# Fitting a nanobody to the strands of threonine dehydratase

The surface this nanobody covers is a patch of β-strands, with a few loop residues at its rim, on threonine dehydratase from Bacillaceae. It presents charged side chains, some nonpolar ones, and backbone groups available for hydrogen bonding.

The target sequence, possibly a single domain of the enzyme: MEFSLSSFDGALPVEVTIDEENGRYMIRKSDRSGEYFNSPNELIQWVKAHFHEEDFCHPDEFRGMLDKLTDYELNGAYF

The starting nanobody, 126 residues long: EVQLVESGGGVVQPGGSLRLSCAASGFTFSSYDMHWVRQAPGKGPEWVSSILGEDDFRFYADSVKGRFTISRDNSKNTLYLQMNSLRPEDTALYYCARTPLDKNFDFRNLEVYDYSSQGTLVTVSS

Structure prediction before any mutation:
């Protein structure tokens, strides 16, 4: 699953990637820095700790992403 | 014809700094994702850092995050690794590597690299 969220502080969207097939769990931030994770749960915890609704142009899209990530965290281990 | 030649290794005290360079030739450097890898004595290779050809996104292994900085100068076809706050466990052979343009996989998986340099030794000791 992938998400692309516009933030106030850059021309580039923040992109969140959970690609189980390729084992790729990463975030590309608006400043061209990236975060790489070893599991979906590590990525999800990082998002909850470091991203805030007010950082994004469309807070409803951010809330929607969090809802899907939380659902994935609870149910993703079952395939 | 593809060549990657690294330099800048040496002996440095803990807490010191080094800057590694990787000169590239034989390909369109700016288009490729580029990587630094290290191999400590008696251990397997370990991915260190990557910089993507697209928009210069930068990624770091947890063991080096906040201490190492990857960069590239496309006008000089040169990849860099600035290593600060060096520790004895950073002692390794460091080499640069390239992934093919048609690969979009986990670049921490070293099997996806198509070319690598010979390596430069970095020794961190008192």
């Amino acid at each position: 699953m992938e998400f692309s969220l516009s933030s106030f502080d850059g021309a580039l969207p923040v992109e969140v990637t959970i690609d189980e097939e390729n084992g790729r769990y990463m975030i590309r931030k608006s400043d061209r820095s990236g975060e790489y994770f070893n599991s979906p749960n590590e990525l999800i915890q990082w998002v909850k700790a470091h991203f805030h609704e007010e950082d994004f142009c469309h807070p409803d899209e951010f809330r929607g992403m969090l809802d899907k990530l939380t659902d994935y965290e609870l149910n993703g281990a079952y395939f | 014809e593809v060549q990657l030649v690294e330099s800048g290794g040496g002996v440095v005290q803990p807490g010191g700094s080094l800057r590694l360079s990787c000169a590239a030739s034989g390909f369109t450097f700016s288009s490729y994702d580029m990587h630094w890898v290290r191999q400590a004595p008696g251990k397997g290779p370990e991915w260190v850092s990557s910089i993507l050809g697209e928009d210069d996104f930068r990624f770091y292994a947890d063991s080096v995050k906040g201490r190492f900085t990857i960069s590239r100068d496309n006008s000089k076809n040169t990849l860099y690794l600035q290593m600060n706050s060096l520790r004895p466990e950073d002692t390794a052979l460091y080499y640069c590597a390239r992934t093919p343009l048609d690969k979009n996989f986990d670049f921490r998986n070293l099997e996806v690299y198509d070319y690598s340099s010979q390596g430069t030794l970095v020794t961190v000791s008192s």

All structures and binding outcomes here are computed, and none has been checked by experiment. Residues are numbered sequentially along each chain, without an antibody numbering scheme. Each mutant is built on, and compared with, the best design so far, called the parent sequence.

## 1. F59L

Binder Phe59 rests against target Met26, Arg28, Gly34, Glu35 and Tyr36. The F59L mutant is predicted to engage the target less strongly than the parent sequence does, and is dropped. It has no reliable bound model, but leucine may be too small to cover what the flat ring covers.

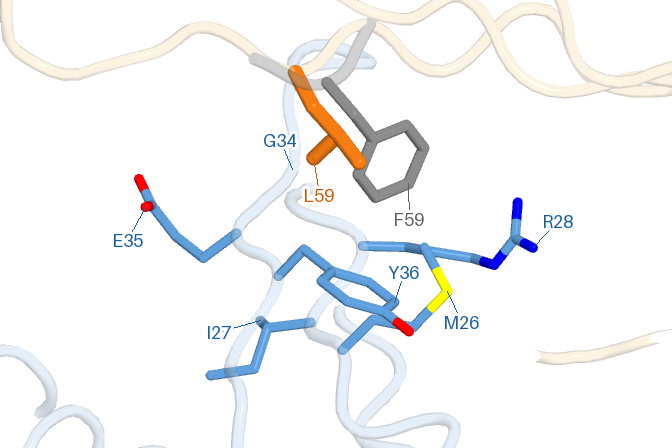
F59L, with the old side chain in gray, the new one in orange, and target residues including Met26 and Tyr36 in blue. Dashes in these pictures mark polar contacts in a single prediction; only those that persist from model to model count as bonds in the text.

## 2. R108G

Binder Arg108 lies against target Tyr36 and hydrogen-bonds to target Asn38. The R108G mutant shows poorer predicted binding, so arginine stays. The modelled complex is uncertain, though glycine plainly has no side chain to take over either job.

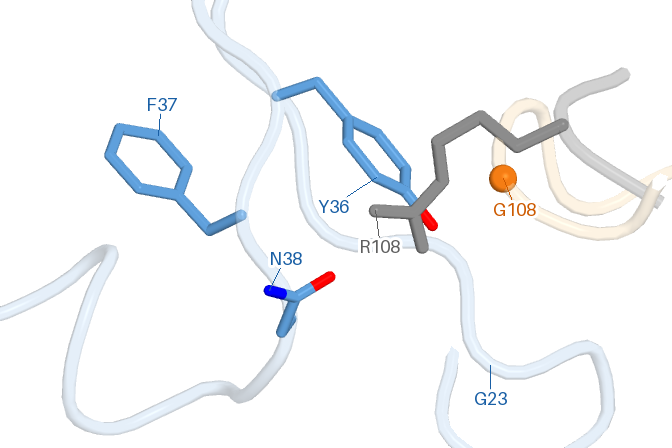
R108G beside target Tyr36, Phe37 and Asn38.

## 3. F59L and D106H

Binder Phe59 and Asp106 both lean on target Tyr36, and the aspartate also hydrogen-bonds to it. Once F59L and D106H are in the sequence, affinity is expected to be lower, and neither is kept. No clear binding mode emerges. Since F59L is harmful alone, the histidine's effect is unknown.

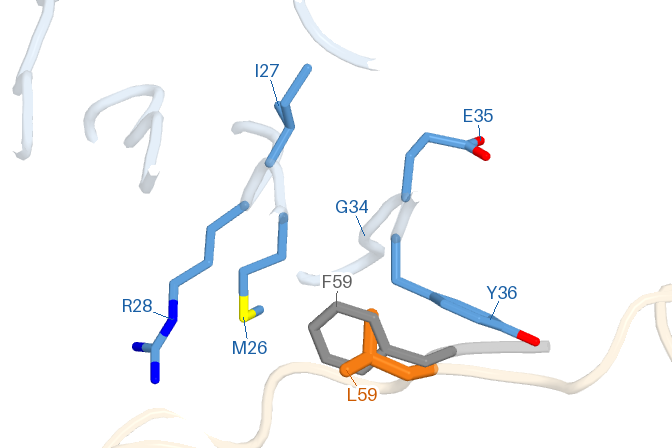
The F59L replacement near target Met26, Arg28 and Tyr36.

## 4. F107P

Binder Phe107, in the long third binding loop, sits against target Tyr36. Relative to the parent sequence, F107P is predicted to bind better, and it is carried forward. Proline keeps the contact with a much smaller side chain. Its ring restricts the backbone, which may hold the loop in a shape that suits the target.

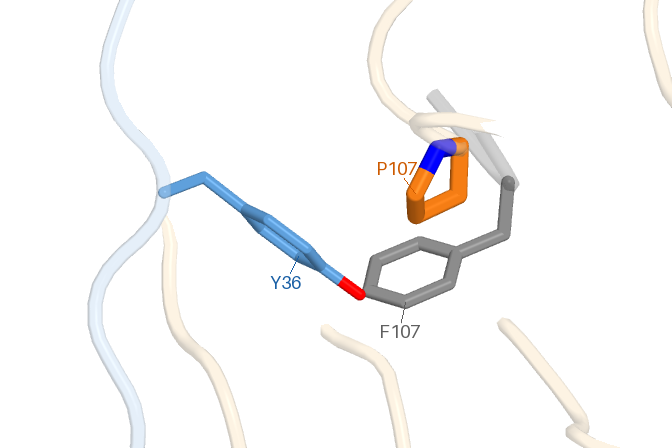
F107P next to target Tyr36.

## 5. D106F

In the new parent sequence, binder Asp106 only grazes target Gly23, Arg24, Tyr36 and Phe37. The D106F mutant is computed to bind less strongly and is set aside. The ring settles against target Asn22 and Arg24, but binder Trp47, Phe59 and Arg108 all lose their packing with target Tyr36. The added bulk seems to pull the binder off more valuable contacts.

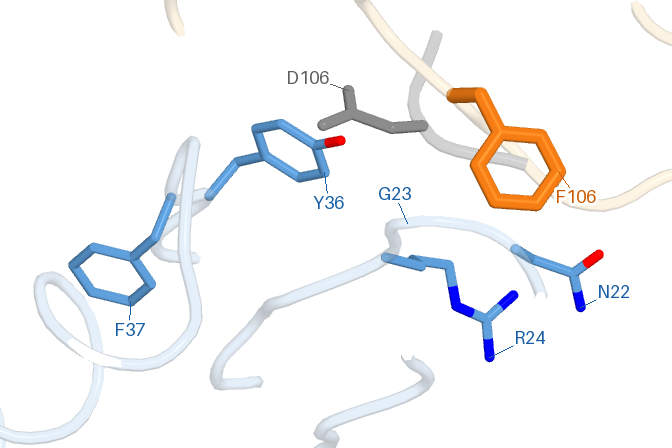
D106F among target Asn22, Arg24 and Tyr36.

## 6. F59L

With Pro107 in the binder, its Phe59 covers target Met26, Gly34, Glu35 and Tyr36. Against this parent sequence, F59L is predicted to leave the nanobody a far poorer binder, and is rejected. The mutant cannot be placed with confidence, suggesting that the altered loop is no substitute for the aromatic ring.

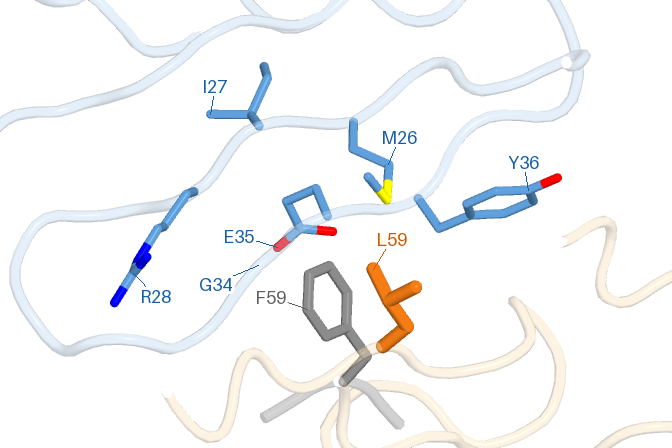
F59L with target Met26, Gly34, Glu35 and Tyr36.

## 7. F57E and R58D

Binder Phe57 lies against target Arg28 and Arg32, while binder Arg58 pairs backbone to backbone with target Arg32 and Gly34. The mutant carrying F57E and R58D is modelled to engage the target far less strongly, and is discarded. Its placement is unreliable. Acids might seem natural partners for arginines, but losing the ring or disturbing the backbone pairing could outweigh that attraction.

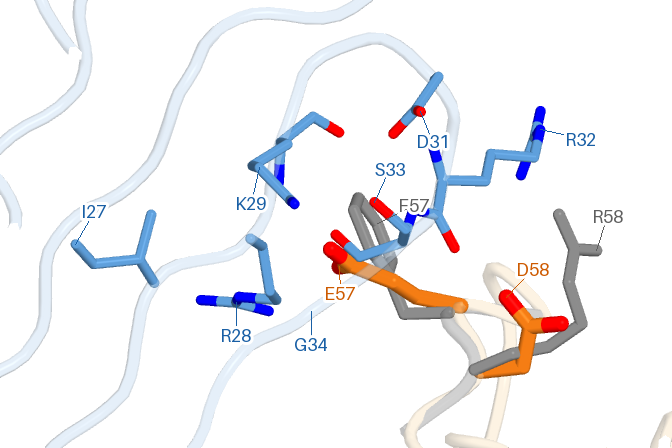
F57E and R58D laid onto the parent sequence's pose, near target Arg28, Arg32 and Gly34.

## 8. D106L

Binder Asp106 lightly brushes target Gly23, Arg24, Tyr36 and Phe37. The D106L mutant shows poorer computed binding, so aspartate remains. Leucine meets target Arg24, while binder Arg108 gains packing with target Asn38 but loses its hydrogen bond to the backbone of target Phe37. As with phenylalanine, a nonpolar residue here appears to unsettle its neighbours.

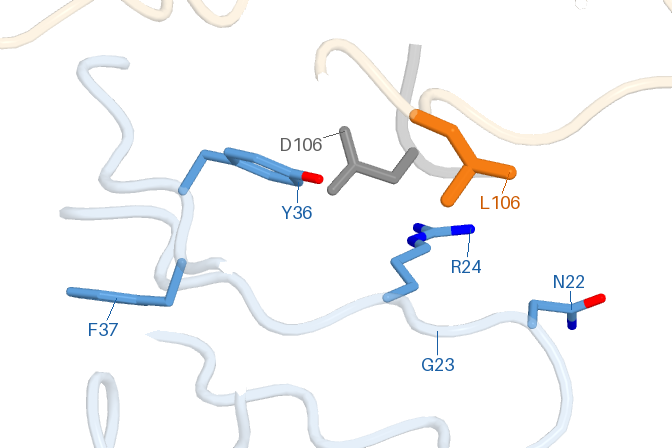
D106L near target Arg24, Tyr36 and Phe37.

## 9. L52F and F57Y

Binder Leu52 scarcely reaches target Arg28 and Tyr36, and binder Phe57 rests on target Arg28 and Arg32. With L52F and F57Y in the sequence, predicted affinity is about unchanged, and the parent sequence stands. The new phenylalanine contacts target Met26 and Arg28, and the tyrosine keeps both arginine partners. Either ring may serve at 57, although the replacements could be offsetting each other.

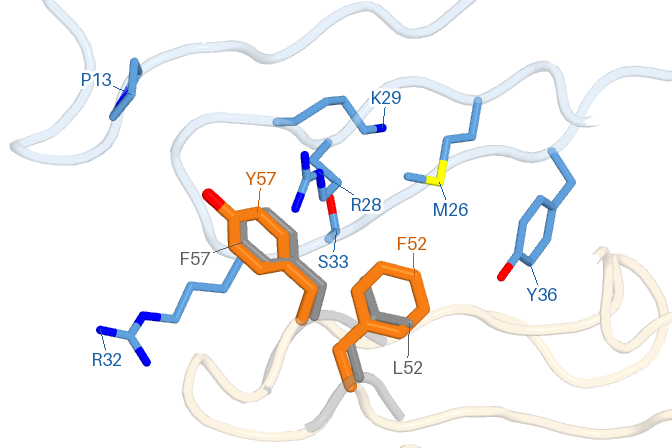
L52F and F57Y beside target Met26, Arg28 and Arg32.

## 10. K103L and D106Y

Binder Lys103 has no lasting contact with the target, and binder Asp106 skims target Gly23, Arg24, Tyr36 and Phe37. Relative to the parent sequence, K103L with D106Y is expected to bind worse, and both are dropped. There is no trustworthy bound structure. Earlier results at 106 cast suspicion on the tyrosine, but K103L may contribute.

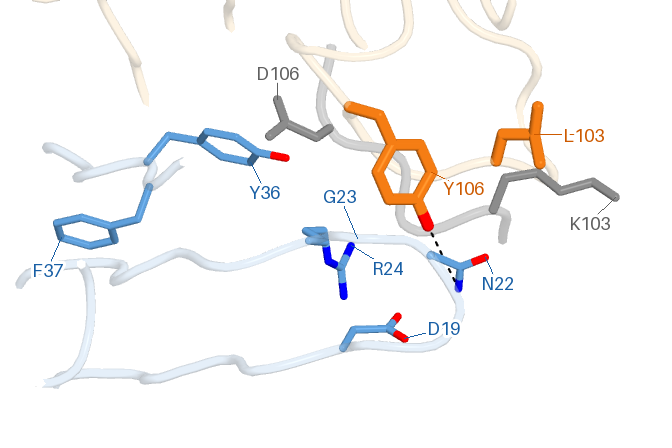
K103L and D106Y with target Asn22, Arg24 and Tyr36.

## 11. F105G

Binder Phe105 makes only glancing contact with target Arg24. The F105G mutant is predicted to bind more strongly and becomes the parent sequence. Glycine itself just brushes target Asn22 and Arg24. Elsewhere, binder Glu54 gains a salt bridge to target Arg28, binder Phe57 reaches target Leu12, and binder Asn104 gains a backbone hydrogen bond with target Arg24. Removing an underused ring may let the loops settle closer.

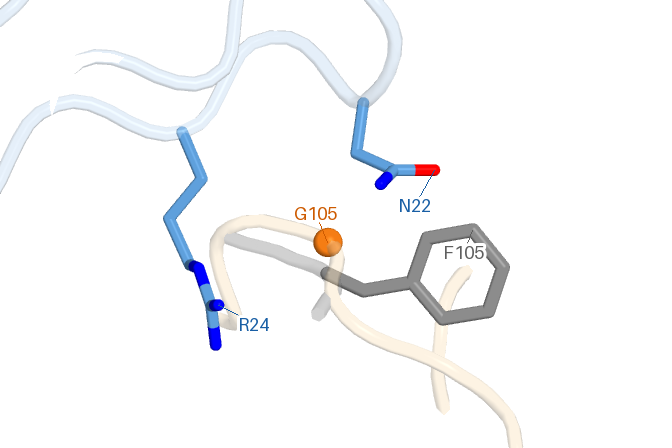
F105G near target Asn22 and Arg24.

## 12. D55E and D56Q

Binder Asp55 has a backbone hydrogen bond with target Arg32, which binder Asp56 hardly touches. Against the parent sequence, D55E with D56Q is predicted to make a better binder, and both are carried forward.

Glutamate keeps the hydrogen bond and adds a salt bridge to target Arg32, while glutamine stays peripheral. Binder Asp33 also gains a salt bridge to target Arg24, and binder Arg108 now lies against target Phe37. Glutamate's longer reach is a plausible explanation, though this pair does not isolate it.

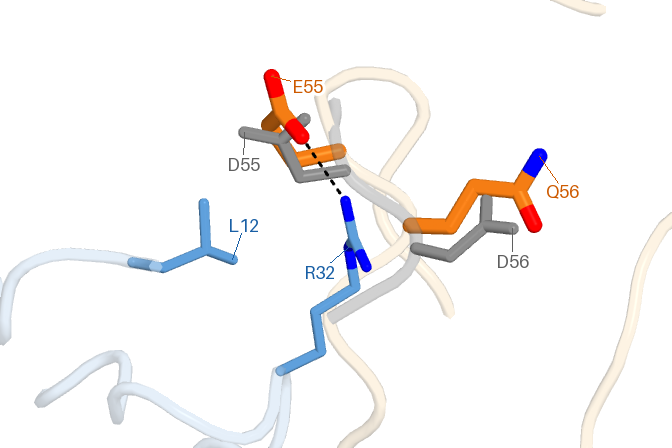
D55E and D56Q beside target Leu12 and Arg32.

## 13. F57D and F59I

Binder Phe57 now contacts target Leu12, Arg28 and Arg32, and binder Phe59 covers target Met26 and Gly34 through Tyr36. The mutant with F57D and F59I is predicted to engage the target far less strongly than the parent sequence, and is rejected. No convincing complex results. Removing both rings probably strips away much of the packing, in shares that cannot be separated.

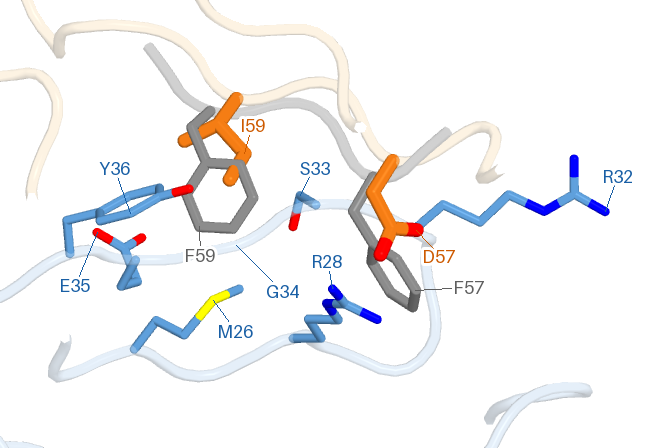
F57D and F59I with target Met26, Arg28, Arg32 and Tyr36.

## 14. E55D and F59L

Binder Glu55 holds target Arg32 by a salt bridge and a backbone hydrogen bond, while binder Phe59 spans target Met26 and Gly34 through Tyr36. The mutant combining E55D and F59L shows far poorer predicted binding and is not kept. Its bound geometry is unresolved. F59L alone could explain the loss, so this says little about shortening the acid.

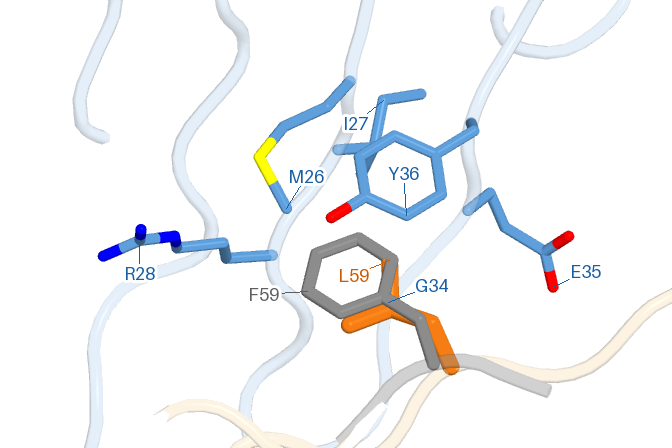
The F59L replacement among target Met26, Glu35 and Tyr36.

## 15. R108H

Binder Arg108 lies along target Tyr36 and Phe37, hydrogen-bonding to the latter's backbone and to target Asn38. Once R108H is in the sequence, affinity is expected to be much lower, so arginine is retained. Histidine only grazes target Tyr36 and Asn38. It is probably too short to combine packing and hydrogen bonding as arginine does.

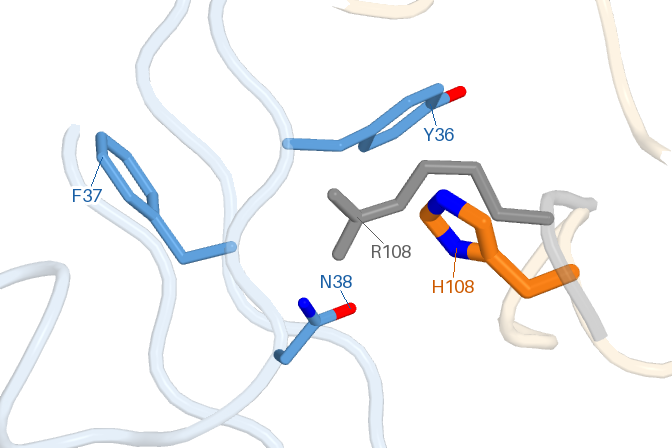
R108H next to target Tyr36, Phe37 and Asn38.

## 16. R108A

R108A puts a methyl group in place of the same binder side chain, which contacts target Tyr36, Phe37 and Asn38. Relative to the parent sequence, it is computed to bind far worse, and is dropped. The mutant has no dependable docked position. Together with glycine and histidine, alanine points to a need for arginine's length and polar tip.

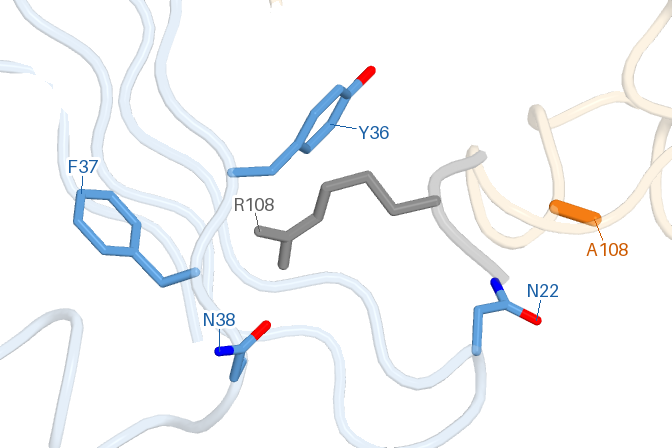
R108A laid onto the parent sequence's pose, near target Tyr36, Phe37 and Asn38.

## 17. F59Y

F59Y adds a hydroxyl to the binder ring that covers target Met26, Gly34, Glu35 and Tyr36. The mutant is predicted to bind far less strongly, and phenylalanine stays. No reliable structure shows why, but the site may lack room, or a hydrogen-bond partner, for a buried hydroxyl.

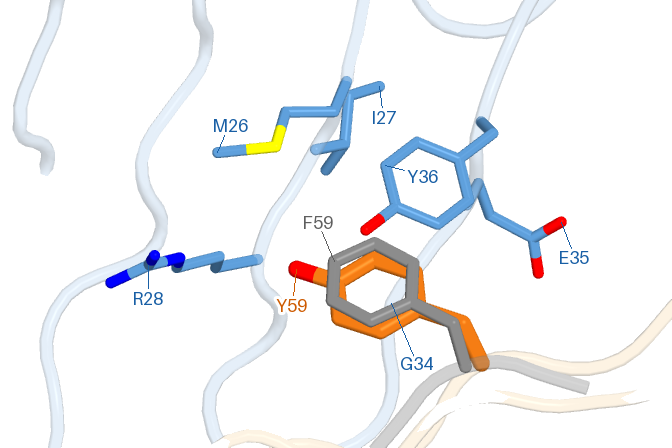
F59Y with target Met26, Gly34, Glu35 and Tyr36.

## 18. R58N

Binder Arg58 hydrogen-bonds through its backbone to the backbones of target Arg32 and Gly34. Against the parent sequence, R58N is predicted to give a poorer binder, and is set aside. Asparagine preserves the pairing, and binder Leu52 gains packing with target Arg28, but binder Glu55 loses its salt bridge to target Arg32. The side chain at 58 may matter by positioning its neighbours.

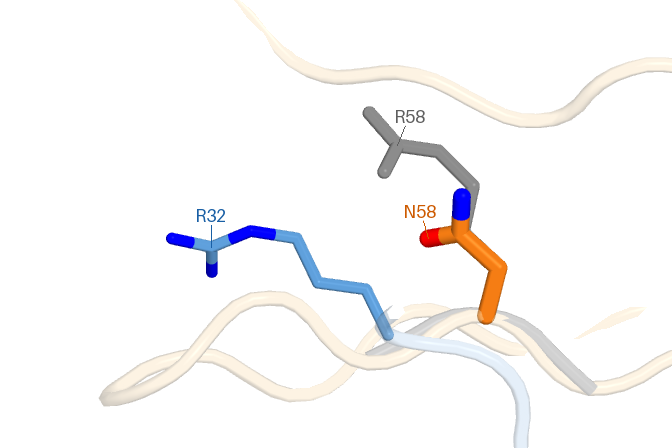
R58N beside target Arg32.

## 19. S50V

Binder Ser50 is in faint contact with target Tyr36. The S50V mutant is modelled to engage the target far less strongly than the parent sequence, and is discarded. Valine makes no consistent target contact. Binder Asp33 loses its salt bridge to target Arg24, and binder Arg108 its packing with target Phe37. The branched side chain may crowd nearby binder residues out of position.

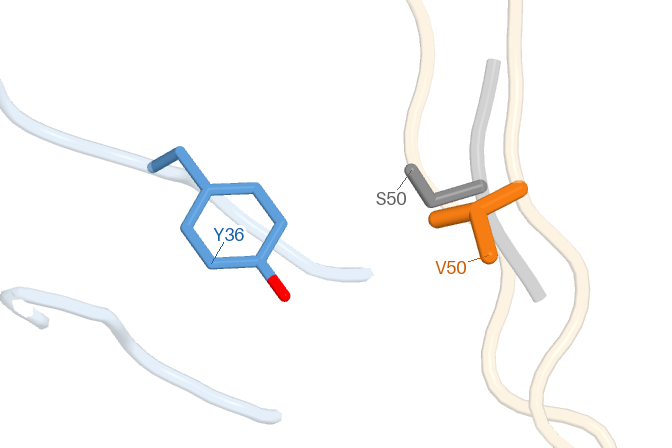
S50V near target Tyr36.

## What this target wants from a binder

The best design is mutant 12, which carries D55E, D56Q, F105G and F107P. It is predicted to bind far better than the start, with a confidently modelled interface.

Its sequence: EVQLVESGGGVVQPGGSLRLSCAASGFTFSSYDMHWVRQAPGKGPEWVSSILGEEQFRFYADSVKGRFTISRDNSKNTLYLQMNSLRPEDTALYYCARTPLDKNGDPRNLEVYDYSSQGTLVTVSS

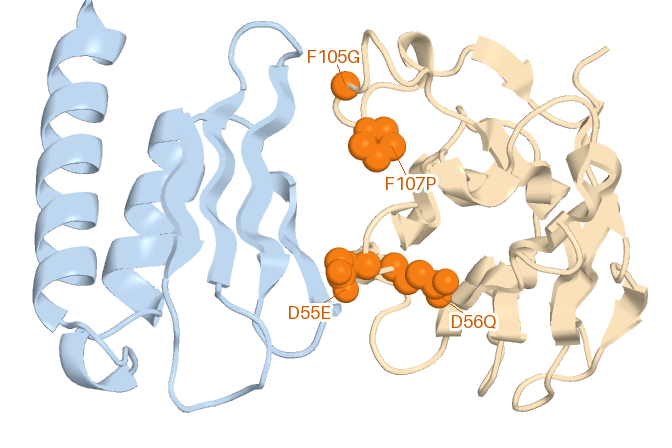
The whole final complex, with the target in pale blue, the binder in pale orange, and side chains that differ from the start as orange spheres.

The predictions favor a binder that pairs its backbone at position 58 with target Arg32 and Gly34, and places an aromatic ring on either side. Binder position 59 wants phenylalanine over target Met26 and Gly34 through Tyr36, with both leucine and tyrosine faring badly. Position 57 suits a ring against target Leu12, Arg28 and Arg32, and may accept tyrosine. At 58 itself, arginine is preferred to asparagine.

Target Tyr36 is the other focus, surrounded by binder Trp47, Phe59, Asp106, Pro107 and Arg108. Position 108 calls for arginine, which also reaches target Phe37 and Asn38. Complementary charges complete the interface, with binder Asp33, Glu55 and Lys65 meeting target Arg24, Arg32 and Glu35 respectively.

In the binder's long loop, the predictions favor glycine at 105 and proline at 107 over phenylalanines. They argue against large nonpolar residues at 106, valine at 50, and acids at both 57 and 58. A replacement that gains a contact of its own can still lower predicted binding, so each is best judged by what happens across the whole interface.